The target was the ATP-dependent Clp protease adapter ClpS from the Rhizobium/Agrobacterium group, a small protein that hands substrates to the Clp protease. Its sequence, which may be one domain of the full protein, is given here: MANGTTVKPKTITTPKLERPKLYKVILFNDDYTPREFVTLVLKVVFRIGEDAGHRVMMTAHRLGSCVVIVCAKDIAETKVTEAMDLAKEAGFPLMFKAEPEE

The binder was a nanobody, a single antibody domain that reaches its target mainly through three loops, CDR1, CDR2 and CDR3. Residues in both chains are numbered sequentially, so the nanobody numbers follow no antibody scheme. The starting sequence was: QVQLQESGGGLVQPGGSLTLSCAASGYDIRVQKLGWFRQAPGKENEGVAAINAFLGRTTYADSVKGRFTISRDNAKDTVYLRMNSLKPEDTAIYYCASRIGFKVNFDNFDYWGQGTQVTVSS

Modelled complex:
């Protein structure tokens, strides 16, 4: 018989002594997502202007991927989720990931 | 969050024309479907026209096909409803509505304006 209720010990919060870990958000190239949609997502989710967004997209096309922004973990994960939700709603396989910067 | 503000309503004679505007703020309309709905006194809310601002695809209620045209200006984050050949049965409060998404239909709109009155009478 499995017991589904467990009380976790409280985590002791230590004073932070160094800057928070940063995460890079990475755009991956694909052959199916229209260019105009990629630049739209970069503008709407990441606040990247048209010219810079086009360069990110071209770098991803040429190299397979491109770093879009570097930010705190929770912000990076939120923006990846937002971008991926837009792509899913539009029916495109556009992919972003958040990875630690190290 | 999206905010919508309608304008352009008023009194017009049968056979006349009117253009409604819906100014959107808070989010780029290119990631939204937008639509016009109307409600006449004593009647249910009905979809009139909808547009996907990214691709420009549209749909219309049968009762307005050929008379009404929905369009957008993505640079101004604005959607329009041009209404020609107006009839007394077009009298209603017209609402702009939107949802983040790309499907063009009259289902599941999340954000609504306050409405603008259109009255077609002699």
């Amino acid at each position: 018989m499995a017991n589904g209720t467990t009380v976790k010990p409280k985590t002791i919060t230590t004073p932070k002594l160094e800057r928070p870990k940063l995460y890079k958000v990475i755009l991956f190239n694909d052959d199916y997502t229209p260019r105009e949609f990629v630049t739209l997502v970069l503008k709407v989710v990441f606040r990247i202007g048209e010219d810079a967004g086009h360069r990110v997209m071209m770098t991803a096309h040429r190299l397979g991927s491109c770093v879009v922004i570097v930010c705190a973990k929770d912000i990076a994960e939120t923006k990846v989720t937002e971008a991926m939700d837009l792509a899913k709603e539009a029916g495109f396989p556009l992919m972003f990931k958040a990875e630690p910067e190290e | 969050q999206v905010q919508l503000q309608e304008s352009g309503g008023g009194l017009v004679q049968p056979g006349g024309s009117l253009t409604l505007s819906c100014a959107a703020s808070g989010y780029d309309i290119r990631v939204q479907k937008l639509g016009w709905f109307r409600q006449a006194p004593g009647k249910e809310n009905e979809g009139v026209a909808a547009i996907n601002a990214f691709l420009g695809r549209t749909t219309y209620a049968d009762s307005v096909k050929g008379r009404f045209t929905i369009s957008r200006d993505n640079a101004k984050d604005t959607v329009y409803l041009r209404m020609n050949s107006l009839k007394p049965e077009d009298t209603a409060i017209y609402y702009c509505a939107s949802r983040i998404g790309f499907k063009v239909n009259f289902d599941n709109f999340d954000y609504w304006g306050q409405g603008t009155q259109v009255t077609v009478s002699s």

In the starting model, the nanobody sat across a helical face of ClpS. From CDR1, Tyr27 packed against the target's Val44 and hydrogen-bonded to its Glu82, while Asp28 formed a salt bridge with target Lys43 and also touched Val44. Arg30 lay along target Leu40, close to the like charge of Lys43, and Val31 reached Leu40, Val44 and Leu86. From CDR2, Phe54 covered target residues Glu36, Phe37 and Leu40. From CDR3, Phe102 rested on Phe37, Glu89 and Ala90. The surface was therefore mixed, with greasy patches bordered by charge.

Every structure and every outcome described here was computed, not measured at the bench. Each mutant was compared with the parent sequence, meaning the best design up to that point.

## I29F

This mutant carried one swap in CDR1, isoleucine to phenylalanine at position 29. It was predicted to bind better than the starting design and became the parent sequence. Neither Ile29 nor Phe29 made a steady contact with ClpS. Elsewhere, the backbone of Phe102 gained a hydrogen bond to target Glu89, while Tyr27 lost its packing on Val44. The contacts do not show how a residue away from the interface produced the gain.

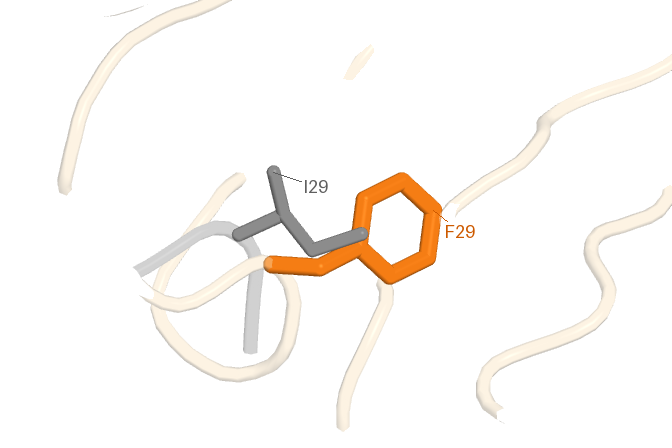
Close-up of I29F, with the old side chain in gray and the new one in orange; target residues would be blue, but none lies close enough to be drawn. Here and below, any dashes link polar atoms that lie close in one sampled model; a bond that most other predictions lack is treated as absent in the text.

## V31A

Here valine 31, also in CDR1, was cut back to alanine. The mutant scored above the parent sequence, and the swap was kept alongside I29F. Val31 had touched target Leu40, Val44 and Leu86; Ala31 kept only Leu40. In exchange, Asp28 came to rest on Leu40 and Lys103 on Glu89. The smaller side chain may have let its neighbors settle closer, which would explain how a direct loss of contact could accompany a predicted gain.

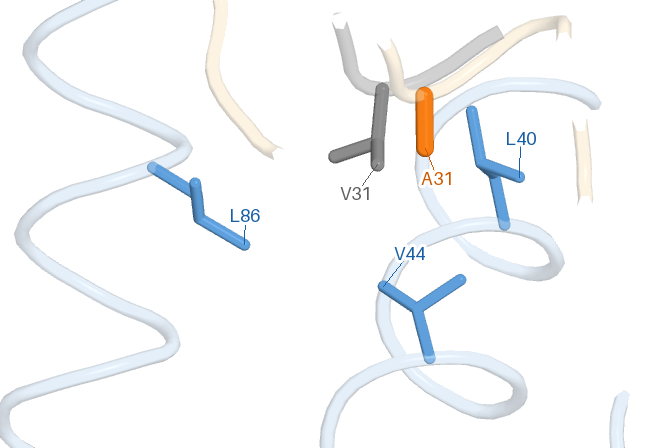
Close-up of V31A beside target residues Leu40, Val44 and Leu86.

## D28M with F54N

Two swaps were made together: aspartate 28 in CDR1 became methionine, and phenylalanine 54 in CDR2 became asparagine. The pair scored far below the parent sequence, which stood unchanged. Asp28 had been bridging to target Lys43 and packing on Leu40, though near the like charge of Glu50. Phe54 had covered Glu36, Phe37, Leu40 and Phe92. The model could not place the double mutant reliably, so no new contacts can be read. Losing a charge partner and a large aromatic group probably both hurt, but this mutant cannot divide the blame.

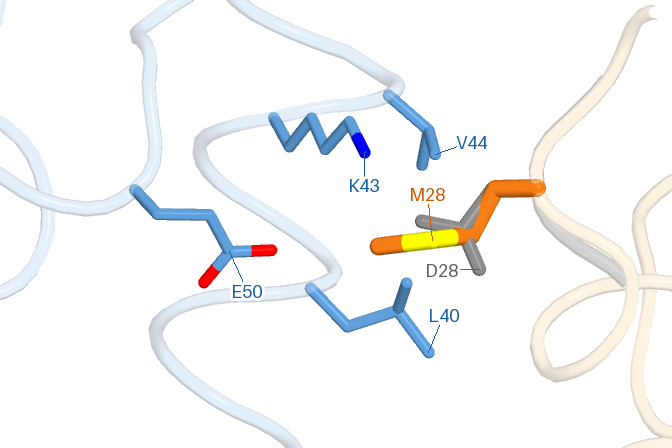
Close-up of D28M laid onto the earlier design's pose, with target residues Leu40, Lys43, Val44 and Glu50.

## F54K

Position 54 was tested alone, with lysine in place of phenylalanine. This mutant fell far below the parent sequence and was not carried forward. The aromatic ring had lain over target Glu36, Phe37, Leu40 and Phe92; with lysine, the model gave no trustworthy placement. One acidic neighbor, Glu36, might seem to invite a positive charge, but the other three residues are hydrophobic. A charged chain was probably a poor replacement for the ring there.

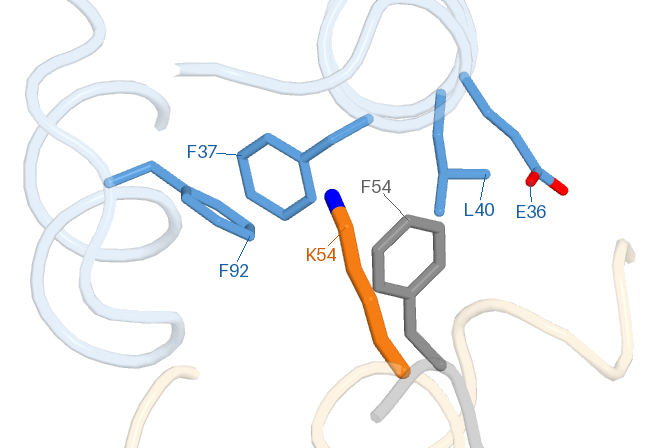
Close-up of F54K laid onto the earlier design's pose, with target residues Glu36, Phe37, Leu40 and Phe92.

## F54Y

Tyrosine, the closest aromatic relative of phenylalanine, was tried at the same CDR2 position. The mutant ranked below the parent sequence, though not by the wide margin seen with lysine, and the swap was dropped. Tyr54 still packed on target Phe37 and Leu40 but lost Glu36 and Phe92. Keeping an aromatic ring evidently preserved part of the interface, while the added polar hydroxyl may have suited this greasy patch less well.

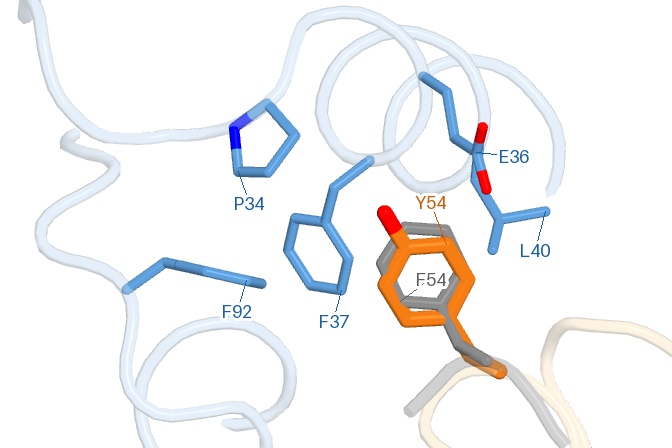
Close-up of F54Y with target residues Pro34, Glu36, Phe37, Leu40 and Phe92.

## D28W

In CDR1, aspartate 28 was exchanged for tryptophan. The result was a score far below the parent sequence, which remained in place. Asp28 had held a salt bridge with target Lys43 while resting on Leu40. No dependable pose emerged for the tryptophan mutant, so its contacts remain unknown. Tryptophan is bulky and uncharged, so it could not have replaced the ionic pairing with Lys43, a likely part of the problem.

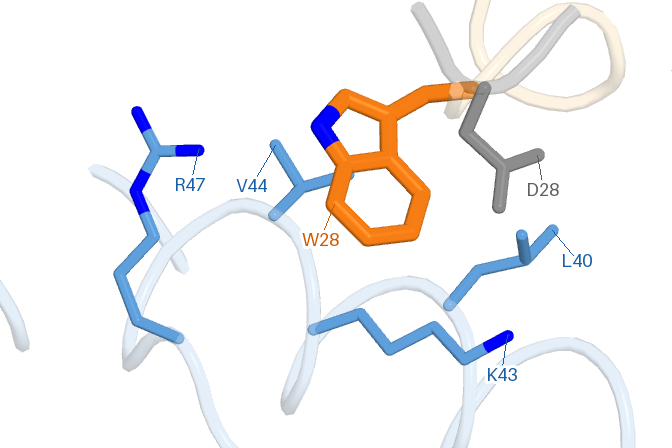
Close-up of D28W with target residues Leu40, Lys43, Val44 and Arg47.

## Q32L with K103R

This mutant joined a CDR1 swap, glutamine 32 to leucine, with a CDR3 swap, lysine 103 to arginine. Together they scored above the parent sequence, and both were carried forward with I29F and V31A. Position 32 made no steady contact with ClpS before or after. Lys103 had packed on target Glu89; Arg103 did the same and added a salt bridge. Arg99 gained a salt bridge with Glu89 too, and Tyr27 returned to Val44, while Leu55 let go of Ala90. Stronger charge pairing around Glu89 may have helped, but the two swaps were not separated here.

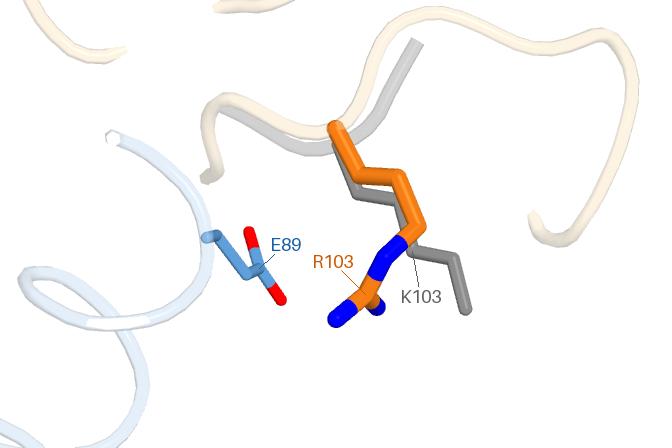
Close-up of K103R beside target residue Glu89.

## R30L with R103K

Arginine 30 in CDR1 became leucine, while arginine 103 in CDR3 went back to lysine. The double mutant scored below the parent sequence, so neither swap was retained. In the parent, Arg30 had bridged to target Glu36 and Glu50 and lain on Leu40, despite the nearby positive charge of Lys43. Leu30 kept only Leu40. Lys103 still packed on Glu89 but no longer formed a salt bridge, and Asp28 lost Leu40. Fewer ionic contacts probably weakened the modelled interface, though the share of each swap was unclear.

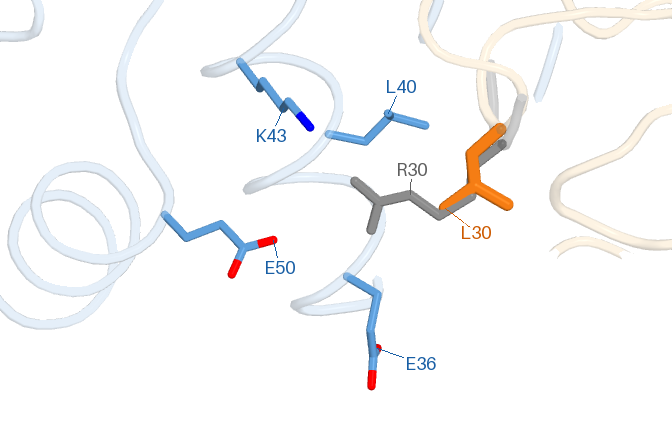
Close-up of R30L with target residues Glu36, Leu40, Lys43 and Glu50.

## R30L

The leucine swap at position 30 was then made by itself, with Arg103 left in place. It too ranked below the parent sequence and went no further. Leu30 again packed on target Leu40 without the bridges to Glu36 and Glu50. Asp28 moved off Leu40 and onto Lys43. Because this single swap was enough to lower the score, the hydrophobic contact with Leu40 apparently did not make up for the lost positive charge.

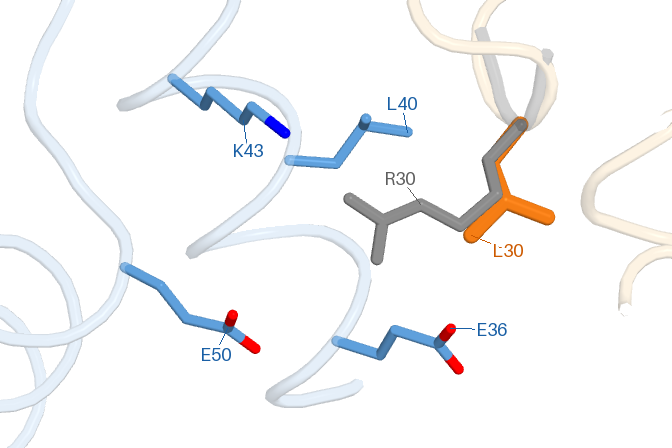
Close-up of R30L as a single swap, with target residues Glu36, Leu40, Lys43 and Glu50.

## R30Y with F54Y

Two tyrosines were introduced together, one replacing arginine 30 in CDR1 and the other phenylalanine 54 in CDR2. This mutant scored far below the parent sequence, which was kept. Arg30 had supplied the bridges to target Glu36 and Glu50, and Phe54 the packing on Glu36, Phe37 and Leu40. The double mutant had no pose that could be trusted. Tyrosine lacks arginine's positive charge, a plausible cost at position 30, but the combined result cannot show how much each position contributed.

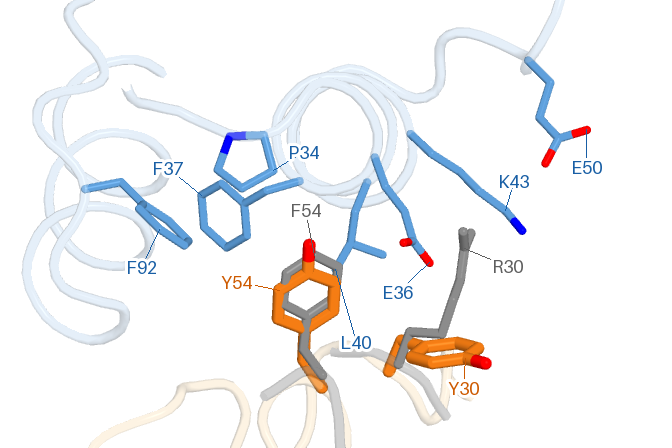
Close-up of R30Y and F54Y with target residues Pro34, Glu36, Phe37, Leu40, Lys43, Glu50 and Phe92.

## G101S with F102L

Neighboring CDR3 residues changed together: glycine 101 to serine and phenylalanine 102 to leucine. The pair scored far below the parent sequence and was set aside. Gly101 had only grazed target Leu86 and Glu89, and Ser101 grazed Glu89 alone. Leu102 kept the backbone hydrogen bond to Glu89 and the packing on Phe37, Leu86, Glu89 and Ala90, but lost Leu40. Arg99 also lost its salt bridge with Glu89. Leucine is smaller than phenylalanine and has no aromatic ring, which may have mattered, yet so much contact survived that the size of the drop is not fully explained.

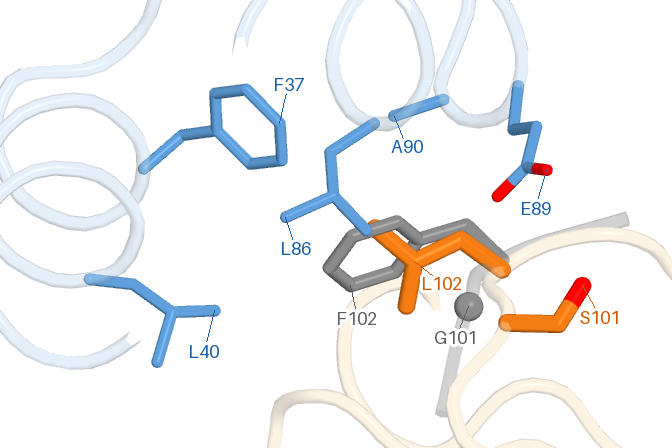
Close-up of G101S and F102L with target residues Phe37, Leu40, Leu86, Glu89 and Ala90.

## F54K in the newer parent

Lysine returned to position 54 in CDR2, now in the background containing Leu32 and Arg103. Once more the mutant landed far below the parent sequence, and phenylalanine stayed. Phe54 had been packing on target Glu36, Phe37 and Leu40, and the lysine version again lacked a reliable pose. The repeat suggests that the intolerance of a charged chain here did not depend on those background changes.

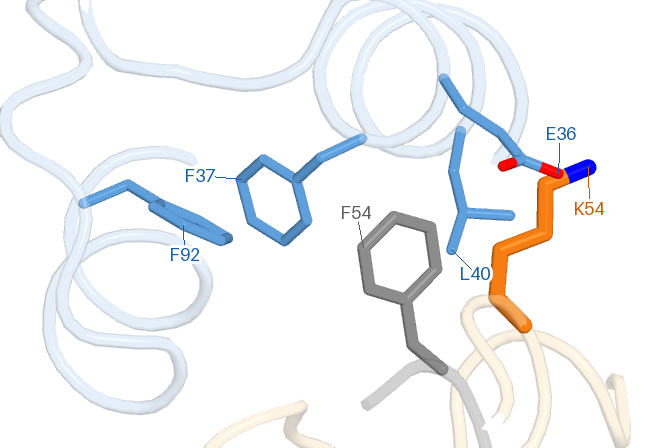
Close-up of F54K with target residues Glu36, Phe37, Leu40 and Phe92.

## D28Y

Aspartate 28 in CDR1 was replaced by tyrosine. The mutant ranked far below the parent sequence and was discarded. This time the pose could be read: Tyr28 packed on target Lys43, but the salt bridge to that residue and the contact with Leu40 were gone. Arg30 lost Leu40 and its bridge to Glu50, and Arg99 lost its bridge to Glu89. Touching Lys43 was apparently no substitute for offering it a negative charge.

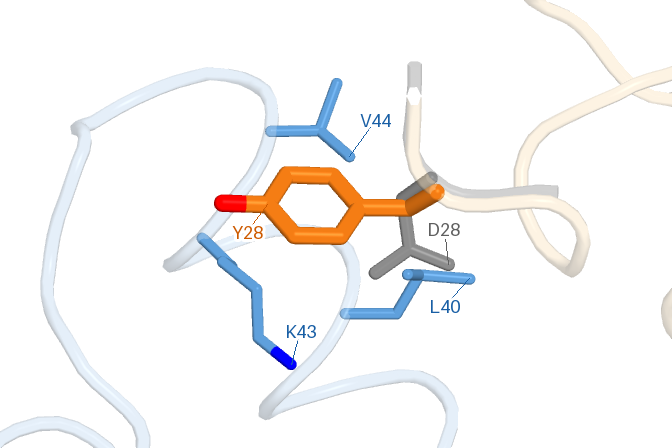
Close-up of D28Y with target residues Leu40, Lys43 and Val44.

## R103K

The CDR3 arginine at 103 was returned to lysine, this time alone. The mutant scored level with the parent sequence, which was left as it was. Lys103 continued to pack on target Glu89 but lost the salt bridge, while the side chain of Arg57 gained a hydrogen bond to the backbone of Ala90. Both residues are positively charged, which may be why the model treated them as nearly interchangeable.

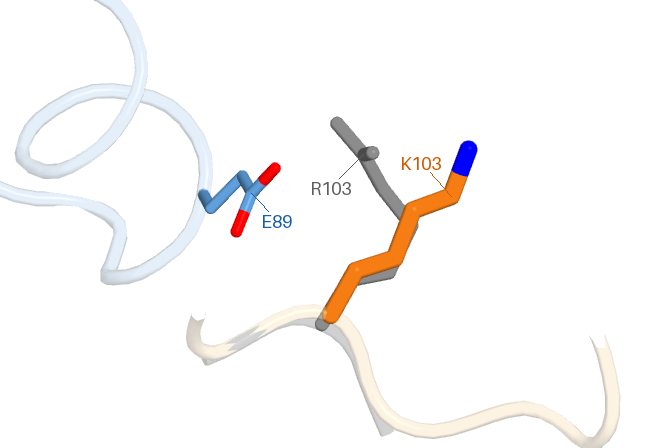
Close-up of R103K beside target residue Glu89.

## G101N

Asparagine took the place of glycine 101 in CDR3. Its score was far below that of the parent sequence, and glycine was retained. Both residues only brushed target Leu86 and Glu89, so direct contact does not account for the drop. Arg99 did lose its salt bridge with Glu89. Asparagine is larger than glycine, and its bulk may have disturbed the loop, although the contacts alone cannot confirm that.

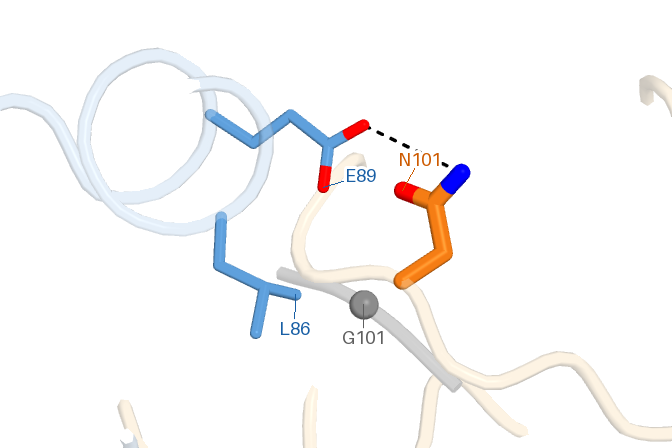
Close-up of G101N with target residues Leu86 and Glu89.

## F102N

Next to it, phenylalanine 102 was changed to asparagine. This mutant also scored far below the parent sequence and was not adopted. Phe102 had packed on target Phe37, Leu40, Leu86, Glu89 and Ala90. Asn102 kept only Glu89 and Ala90 from that set. The backbone bond to Glu89 persisted, and the new side chain gained a hydrogen bond to the backbone of Leu86. That polar gain probably could not repay the loss of hydrophobic cover.

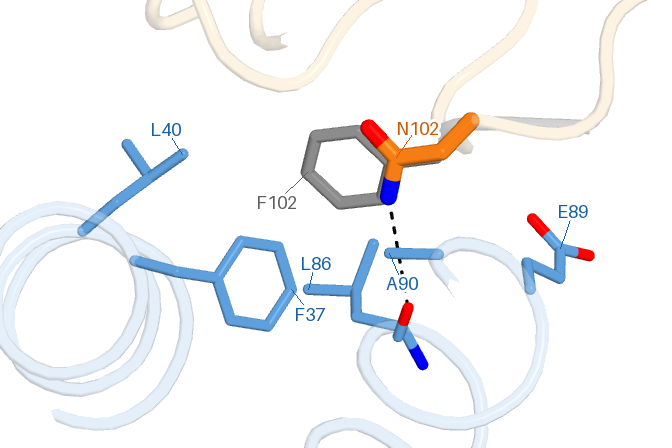
Close-up of F102N with target residues Phe37, Leu40, Leu86, Glu89 and Ala90.

## R57K

Arginine 57 in CDR2 was swapped for lysine. There was no meaningful difference in score from the parent sequence, which was kept. Arg57 had made only a marginal contact with target Ala90, and Lys57 made no steady one. With the positive charge conserved and so little contact at stake, a neutral result was unsurprising.

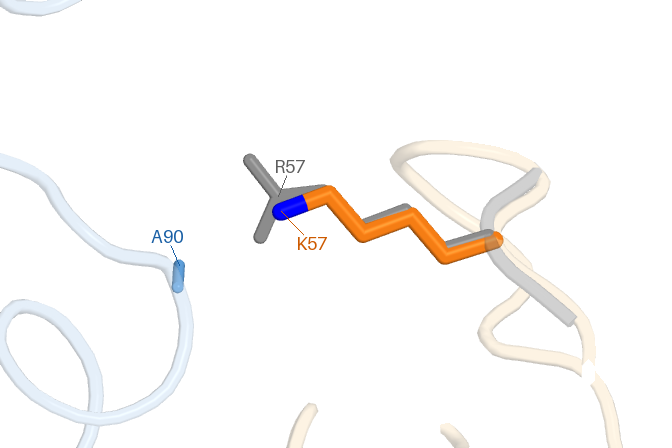
Close-up of R57K beside target residue Ala90.

## R30G

Glycine replaced arginine 30 in CDR1, removing the side chain altogether. The mutant dropped far below the parent sequence, and arginine remained. Gly30 merely skimmed target Leu40, and the salt bridges to Glu36 and Glu50 disappeared. Asp28 shifted from Leu40 to Lys43, and Arg99 lost its bridge to Glu89. Glycine offered neither charge nor bulk, which may explain why it fared worse than leucine had at this position.

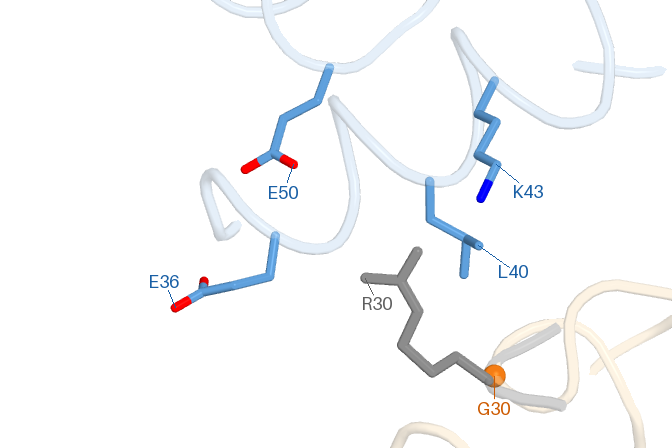
Close-up of R30G with target residues Glu36, Leu40, Lys43 and Glu50.

## The best design

The highest-scoring design was the parent sequence that combined I29F, V31A, Q32L and K103R. It was predicted to bind far better than the starting nanobody, with a confidently modelled interface. Its sequence was: QVQLQESGGGLVQPGGSLTLSCAASGYDFRALKLGWFRQAPGKENEGVAAINAFLGRTTYADSVKGRFTISRDNAKDTVYLRMNSLKPEDTAIYYCASRIGFRVNFDNFDYWGQGTQVTVSS

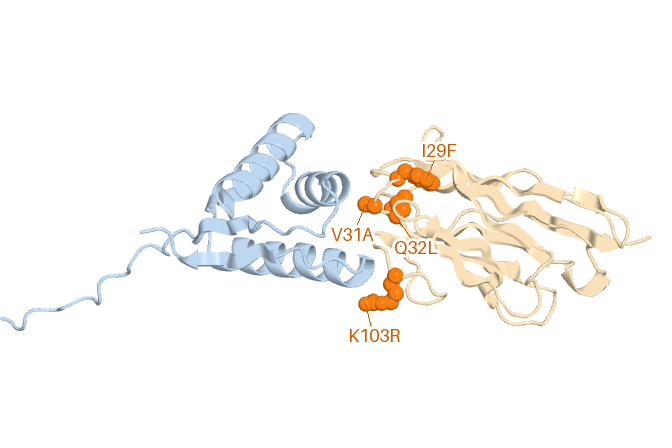
The whole final complex, with ClpS in pale blue, the nanobody in pale orange, and the side chains that differ from the start as orange spheres.

## What this target wants from a binder

The predictions favor a binder that pairs aromatic cover with well-placed charge. In CDR2, they favor phenylalanine at 54, over target Glu36, Phe37 and Leu40. Tyrosine was a partial substitute, and lysine failed in two backgrounds. In CDR3, they favor phenylalanine at 102, reaching Phe37, Leu40, Leu86, Glu89 and Ala90. Asparagine lost much of that cover; leucine also did badly, but only alongside a change at 101.

Charge matters on the CDR1 side. Aspartate at 28 suits target Lys43, and neither tyrosine nor tryptophan could stand in for it; methionine was tried only together with a change at 54. Arginine at 30 can bridge Glu36 and Glu50 while lying on Leu40. Leucine kept the greasy contact but not the bridges, and glycine kept almost nothing.

Some positions are more forgiving. Near target Glu89, position 103 accepted arginine or lysine with little difference, so the gain seen with Q32L and K103R cannot be credited to the new salt bridge with any confidence. Position 57 likewise tolerated either residue. Small can also be good: alanine at 31 outscored valine despite touching less of the target.

The predictions advise against polar or charged replacements for the two key phenylalanines, against uncharged residues at 28 and 30, and against adding a side chain at glycine 101, where asparagine alone was costly. Phenylalanine at 29 helped without steady contact with ClpS, a reminder that contacts alone do not explain every predicted gain.